# Editing a minibinder against SecB

The target is the preprotein translocase subunit SecB from Chryseobacterium.

Target sequence: MKTNLQTIILAETSFKRDRSMKPEDKLKLSTEIEIKHGIVKDSFLVVEFIYNASFYYSKKDKKNNQITYSSKHVAQFELSEFDIENNDDLLLAERFSNVNAAAMIFPFIRENIATISAKAGMASLIIPIANFITLYEEKKEKERQKEDKTKNDK

Starting binder: FIEEAEDFADFLEAAARQPGPKRHLLPPVVQYLRDIAAEARSGAQDAADLEEIFRNFLEAFEESGLNLLQ

The predicted pose of the binder on its target:
Amino acid sequence: MKTNLQTIILAETSFKRDRSMKPEDKLKLSTEIEIKHGIVKDSFLVVEFIYNASFYYSKKDKKNNQITYSSKHVAQFELSEFDIENNDDLLLAERFSNVNAAAMIFPFIRENIATISAKAGMASLIIPIANFITLYEEKKEKERQKEDKTKNDK
Amino acid sequence: FIEEAEDFADFLEAAARQPGPKRHLLPPVVQYLRDIAAEARSGAQDAADLEEIFRNFLEAFEESGLNLLQ
Repeated sequence: MKTNLQTIILAETSFKRDRSMKPEDKLKLSTEIEIKHGIVKDSFLVVEFIYNASFYYSKKDKKNNQITYSSKHVAQFELSEFDIENNDDLLLAERFSNVNAAAMIFPFIRENIATISAKAGMASLIIPIANFITLYEEKKEKERQKEDKTKNDK
Repeated sequence: FIEEAEDFADFLEAAARQPGPKRHLLPPVVQYLRDIAAEARSGAQDAADLEEIFRNFLEAFEESGLNLLQ
């Protein structure tokens, strides 16, 4: 399987401040990542990367003083040496989407949140560097444990 | 890998100044590579983890066709 990145677009984004930030305190970060993929016309891989982040100063502020960010980036890859009817190729596309495509998209998410927060009149928010190999391995392990649990319930 | 990430960022920054397909995709990548290197030099994250992140990114970059060998 060979890939060729055609485009990365920012399909949706939002940024909301509930109140003015305190200049002296560190922000805490809570994140939710969702990566989806699909094959179009048997030869194009579309990867959607949904990133949700909440920033807050304290537990009390988390309820009343949230800064929230969301984005949906969509990347399209042209596939070659790919057979949509071959299960091994489908598994390769899944891994590529969650590891390789995610890694390529992530710099664009980091750039977007830094830019939009600065435009909102605050110091640029910088999200942590992420390891998508580790994140994918954790996701697959959770799926395996869930399957084992379901099997044992029978 | 730190120097490799810094050298690659410099290379891509120079490439982004030249006309070419998809050149608009390079500036966020340049900054990301510099951020990886900076965190490794400062000890902000585990160096082995940052190297894995860098190597995964290089693989993704090569596979994406952004390598300027078009």

All structures and binding outcomes here are predictions from a computed model of the interface, not measurements.

## N56H

With N56H, the binder ends up binding better in the model. Position 56, on the binder's third helix, rests against target I133 both before and after the edit. Elsewhere, binder L25 picks up target L5, while binder D49, E52 and S64 lose contacts with target N131, I133 and L5, respectively. The histidine ring may offer I133 a broader surface, but the contacts give no clear reason for the gain. This mutant becomes the current lead.

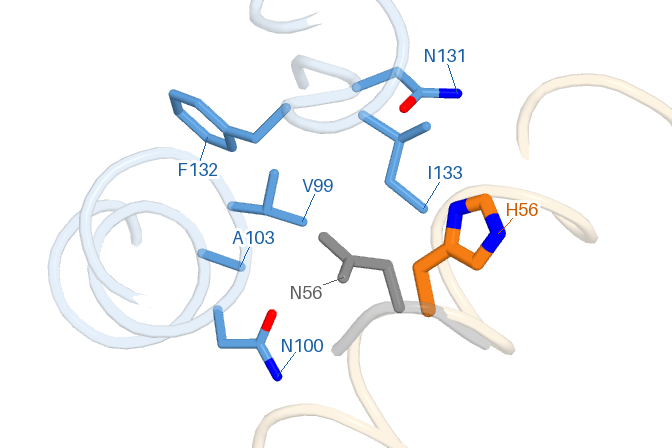
N56H, with the old side chain in gray, the new one in orange, and target residues including V99, N100 and I133 in blue. Throughout, dashed lines are the polar contacts of just the one model drawn; the text goes by what most predictions agree on, which may be fewer bonds.

## S64N

On this prediction, S64N would make binding stronger. The serine, also on helix 3, touches target M104 and shares a backbone hydrogen bond with target L5. Asparagine keeps both, adds a hydrogen bond to target T3, and lies against T3 and F96. Its longer side chain plausibly helps by bridging a target strand and helix. Among other shifts, binder H56 and D49 now hydrogen-bond to target N100 and N131. The current lead becomes N56H/S64N.

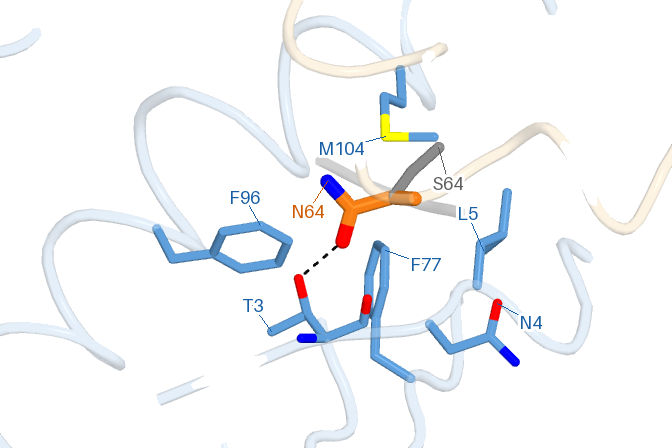
S64N among target T3, L5, F96 and M104.

## I53V

Following I53V, the binder is expected to hold the target about as tightly as the current lead does. From helix 3, isoleucine covers target loop residues I129, A130 and N131. Valine, one carbon smaller, gives up A130 but keeps the others. Both side chains branch close to the backbone, which may explain the tolerance. The edit is not kept.

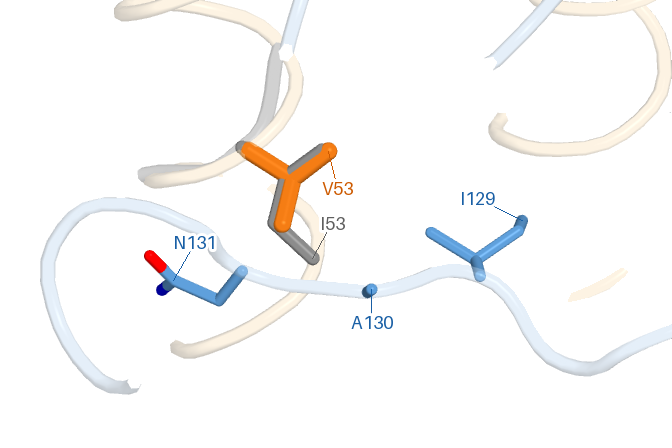
I53V beside target I129, A130 and N131.

## Y32M

The Y32M mutant is predicted to bind the target worse. The tyrosine, on binder helix 2, spans target F106, P107, R110 and I129, whereas methionine reaches only P107 and R110. A thin, flexible chain probably cannot replace a flat ring that links the target's helix to its loop. Y32 stays.

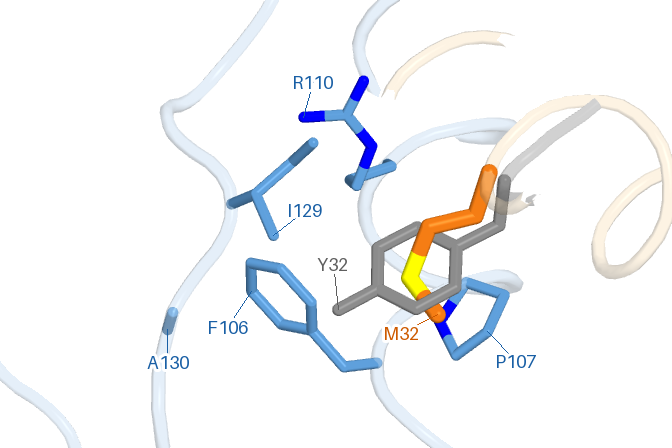
Y32M with target F106, P107, R110 and I129.

## D49T

Under D49T, the modelled interface becomes neither stronger nor weaker. The aspartate on helix 3 hydrogen-bonds to target N131, while threonine finds no lasting partner. That bond seems to be worth little, as is common for polar groups that can bond to water instead. The current lead keeps D49.

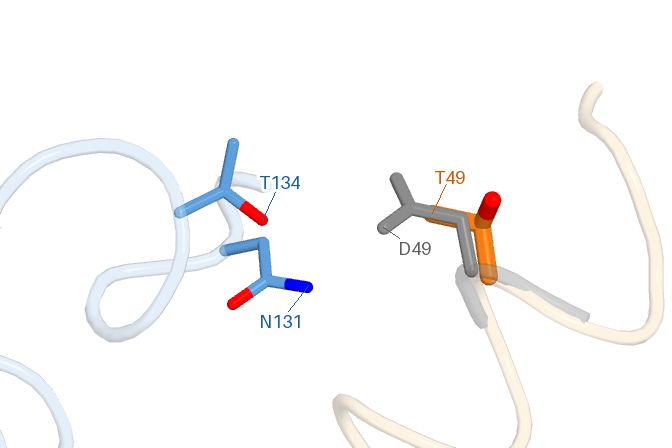
D49T near target N131 and T134.

## E63R

For E63R, the prediction is that binding holds. Glutamate and arginine alike only graze target T3 from this spot on helix 3, which probably explains why reversing the charge matters so little. The hydrogen bond from binder H56 to target N100 also disappears, at no evident net cost. The edit is set aside.

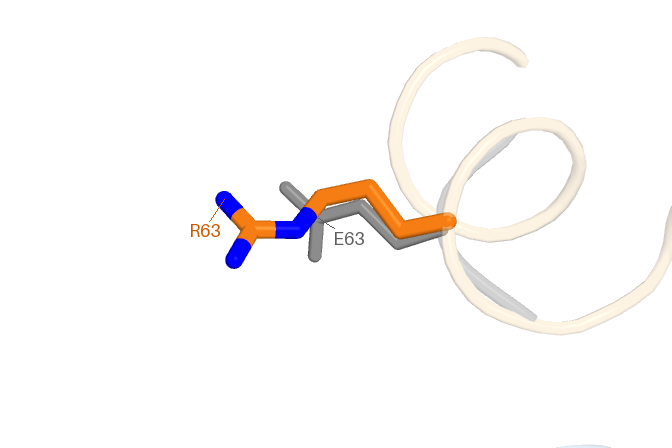
E63R, with no target residue close enough to be drawn.

## I53M

As for I53M, the binder ends up with far worse predicted binding. Methionine meets the same target residues as isoleucine: I129, A130 and N131. Around it, however, binder L50 parts from target I129, and binder D49 and H56 lose their hydrogen bonds to the target. The longer side chain may crowd the loop and disturb its neighbours' fit. Touching the same residues does not guarantee fitting them equally well, and I53 stays.

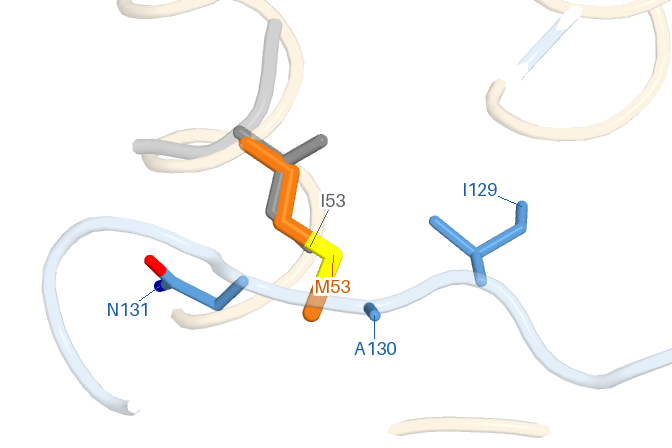
I53M against target I129, A130 and N131.

## I36Y

According to the model, I36Y would make binding much weaker. This helix 2 position leans on target I129 as either isoleucine or tyrosine. Binder A60 gains contact with target N100 as binder H56 loses its bond there, but that hardly explains so large a drop. One possibility is that the ring is too bulky for the space beside I129. The edit is dropped.

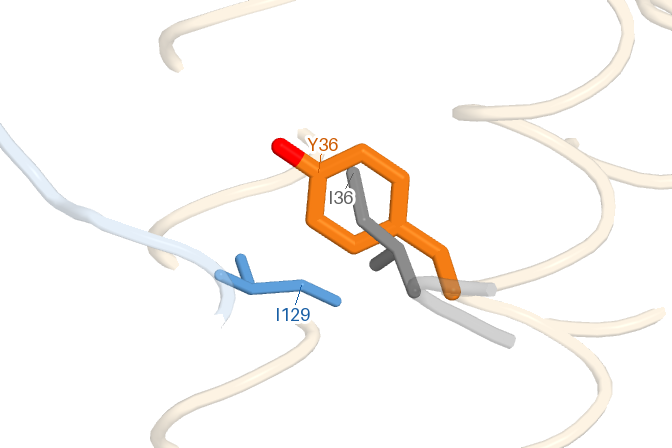
I36Y next to target I129.

## I53Y

Following I53Y, the binder is predicted to grip the target far less tightly. Tyrosine still meets target I129, A130 and N131, but binder E39 and L50 both come away from I129, and binder D49 loses its bond to N131. New contacts farther along helix 3 do not compensate. Taken with valine and methionine, this suggests that the site needs a compact, branched side chain. I53 is retained.

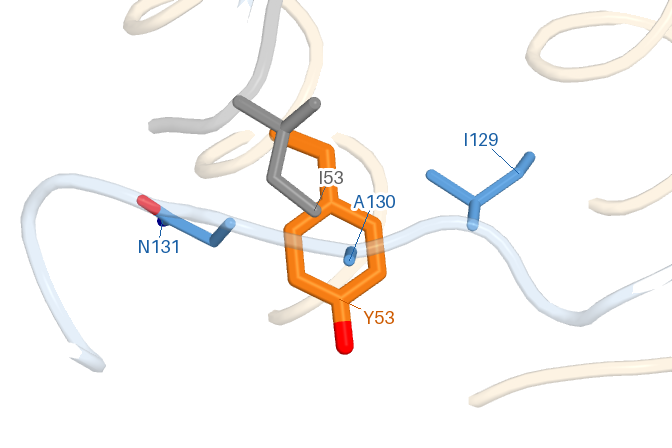
I53Y facing target I129, A130 and N131.

## L68E

The L68E mutant binds the target worse in the model. Leucine, near the end of helix 3, only brushes target L5, while glutamate forms a hydrogen bond to target N4. Meanwhile, binder N67 loses its bond to the backbone of target L5, and binder K22 switches from target Q6 to N4 and L5. This rearrangement along the strand may cost more than the new bonds return. L68 stays.

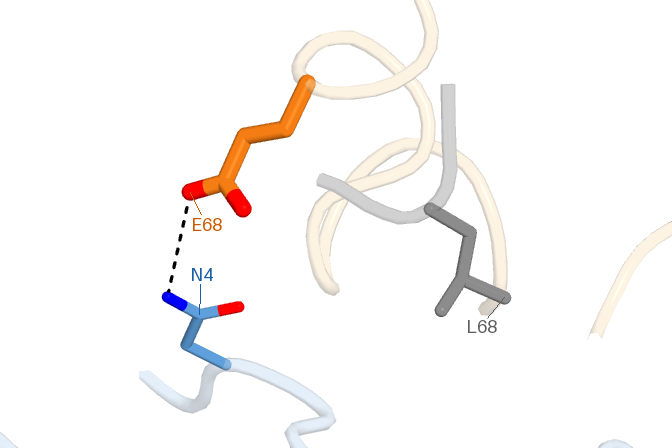
L68E near target N4, with the old binder laid onto the new pose.

## H56S

Under H56S, the interface is expected to become weaker. In the current lead, histidine nestles against target V99 and I133 and hydrogen-bonds to target N100. Serine scarcely reaches V99 and I133 and lacks the bond, and binder F57 also loses target P107. Because the N100 bond vanishes harmlessly in E63R, lost packing is the likelier cause, consistent with histidine also outdoing the smaller asparagine. H56 is kept.

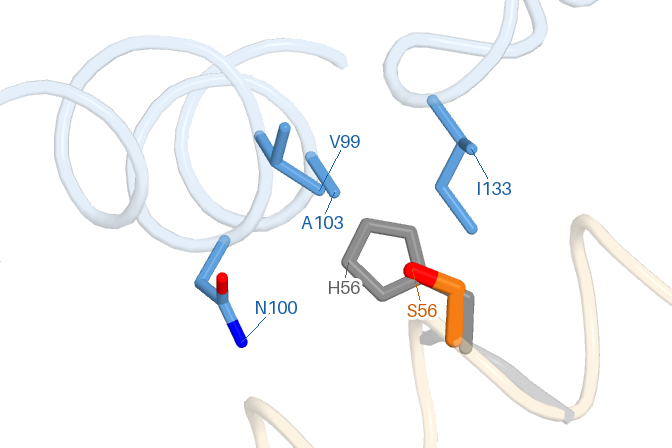
H56S with target V99, N100, A103 and I133.

## K22S

With K22S, computed binding holds steady. Lysine reaches from a binder loop to hydrogen-bond with the backbone of target Q6, whereas serine makes no persistent contact. A flexible lysine pays a price for being pinned down, which may cancel the benefit of its bond. The current lead is unchanged.

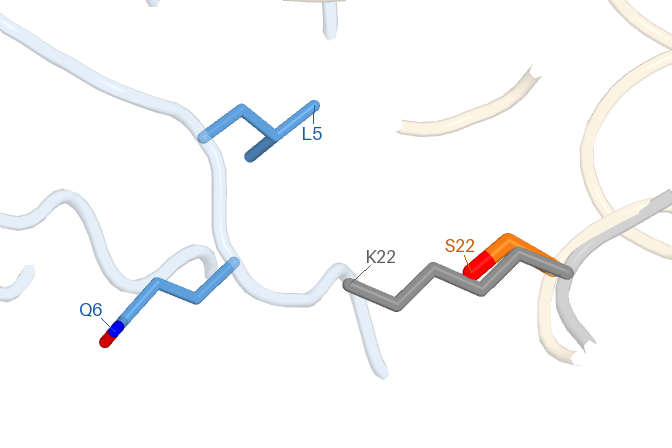
K22S near target L5 and Q6.

## Y32W

As for Y32W, the binder ends up binding far worse in the prediction. Tryptophan retains tyrosine's target partners, F106, P107, R110 and I129. Some packing is even gained elsewhere, although binder H56 loses its bond to target N100, so the contacts do not account for the result. With methionine also faring worse, the site may depend on tyrosine's particular size and shape. Y32 remains.

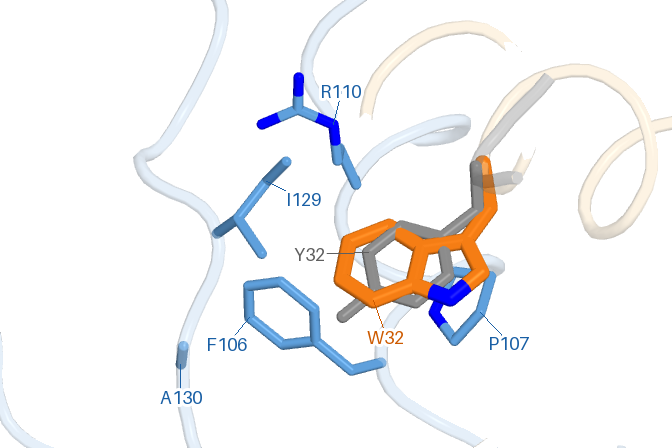
Y32W among target F106, P107, R110 and I129.

## N64H

On this prediction, N64H would leave binding about the same. Histidine does much of what asparagine does, hydrogen-bonding to target T3, touching target F96 and M104, and preserving the backbone pairing with target L5. It adds a bond to the T3 backbone, while binder H56 loses its bond to target N100. Either polar side chain appears long enough to bridge the site. N64 stays.

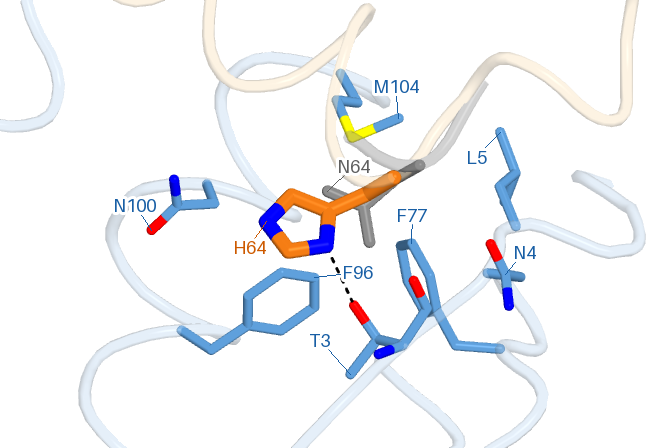
N64H with target T3, L5, F96 and M104.

## V29F

Following V29F, the binder is expected to bind the target more tightly. Valine on helix 2 reaches only target F108, but phenylalanine extends across M104, P107 and F108. The ring probably buries more of this hydrophobic helical surface, enough to outweigh binder F57 losing contact with target A103 and P107. The current lead becomes V29F/N56H/S64N.

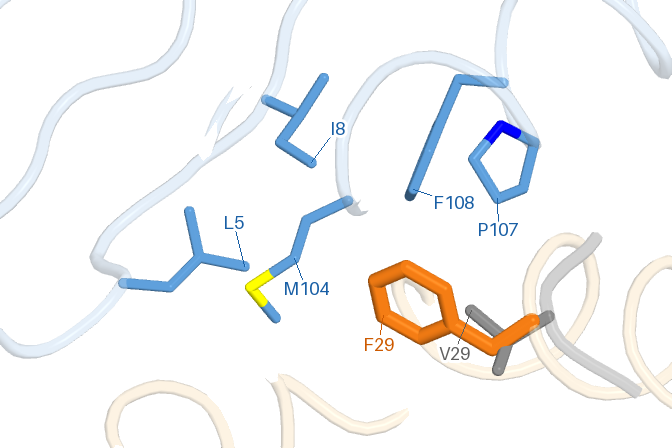
V29F beside target M104, P107 and F108.

## L25F

The L25F mutant is predicted to bind about as well as the current lead. Leucine on helix 2 sits against target F108, and phenylalanine keeps that contact while also reaching target strand residues T7 and I8. The contacts do not explain why this wider reach brings no gain. The edit is not carried forward.

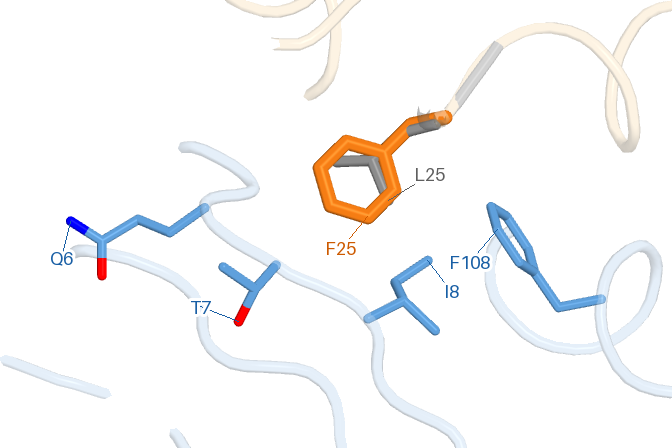
L25F with target T7, I8 and F108.

## The final design

The best design overall is V29F/N56H/S64N. It is predicted to bind far better than the starting binder, and its interface is modelled with confidence.

Final binder: FIEEAEDFADFLEAAARQPGPKRHLLPPFVQYLRDIAAEARSGAQDAADLEEIFRHFLEAFEENGLNLLQ

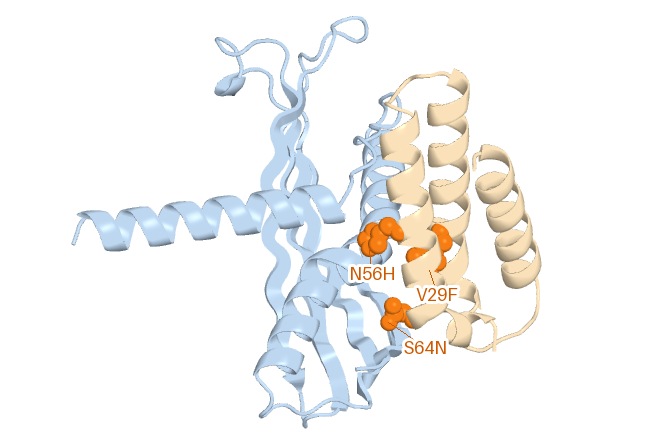
The whole final complex, with the target in pale blue, the binder in pale orange, and the side chains changed by V29F/N56H/S64N as orange spheres.

## What this target wants from a binder

The predictions favor well-fitted aromatic rings over the target's hydrophobic helical patch of M104, F106, P107 and F108. Binder F29 and Y32 supply them, and position 32 prefers tyrosine to both methionine and tryptophan. Binder P28 packs nearby and binder D35 forms a salt bridge with target R110, though no mutant tests either.

Against the target loop from I129 to N131, the predictions favor compact, branched side chains: isoleucine at binder position 36, and isoleucine or valine at 53. Farther along the binder, they favor histidine at 56, covering target V99 and I133, and asparagine or histidine at 64, linking target T3 to F96 and M104.

The edits to avoid, on these predictions, are long or bulky residues against the target loop, serine at binder position 56, and glutamate at 68. Binder positions 22, 25, 49 and 63 tolerate the substitutions tried. Across this modelled interface, side-chain fit appears to matter more than any single peripheral hydrogen bond.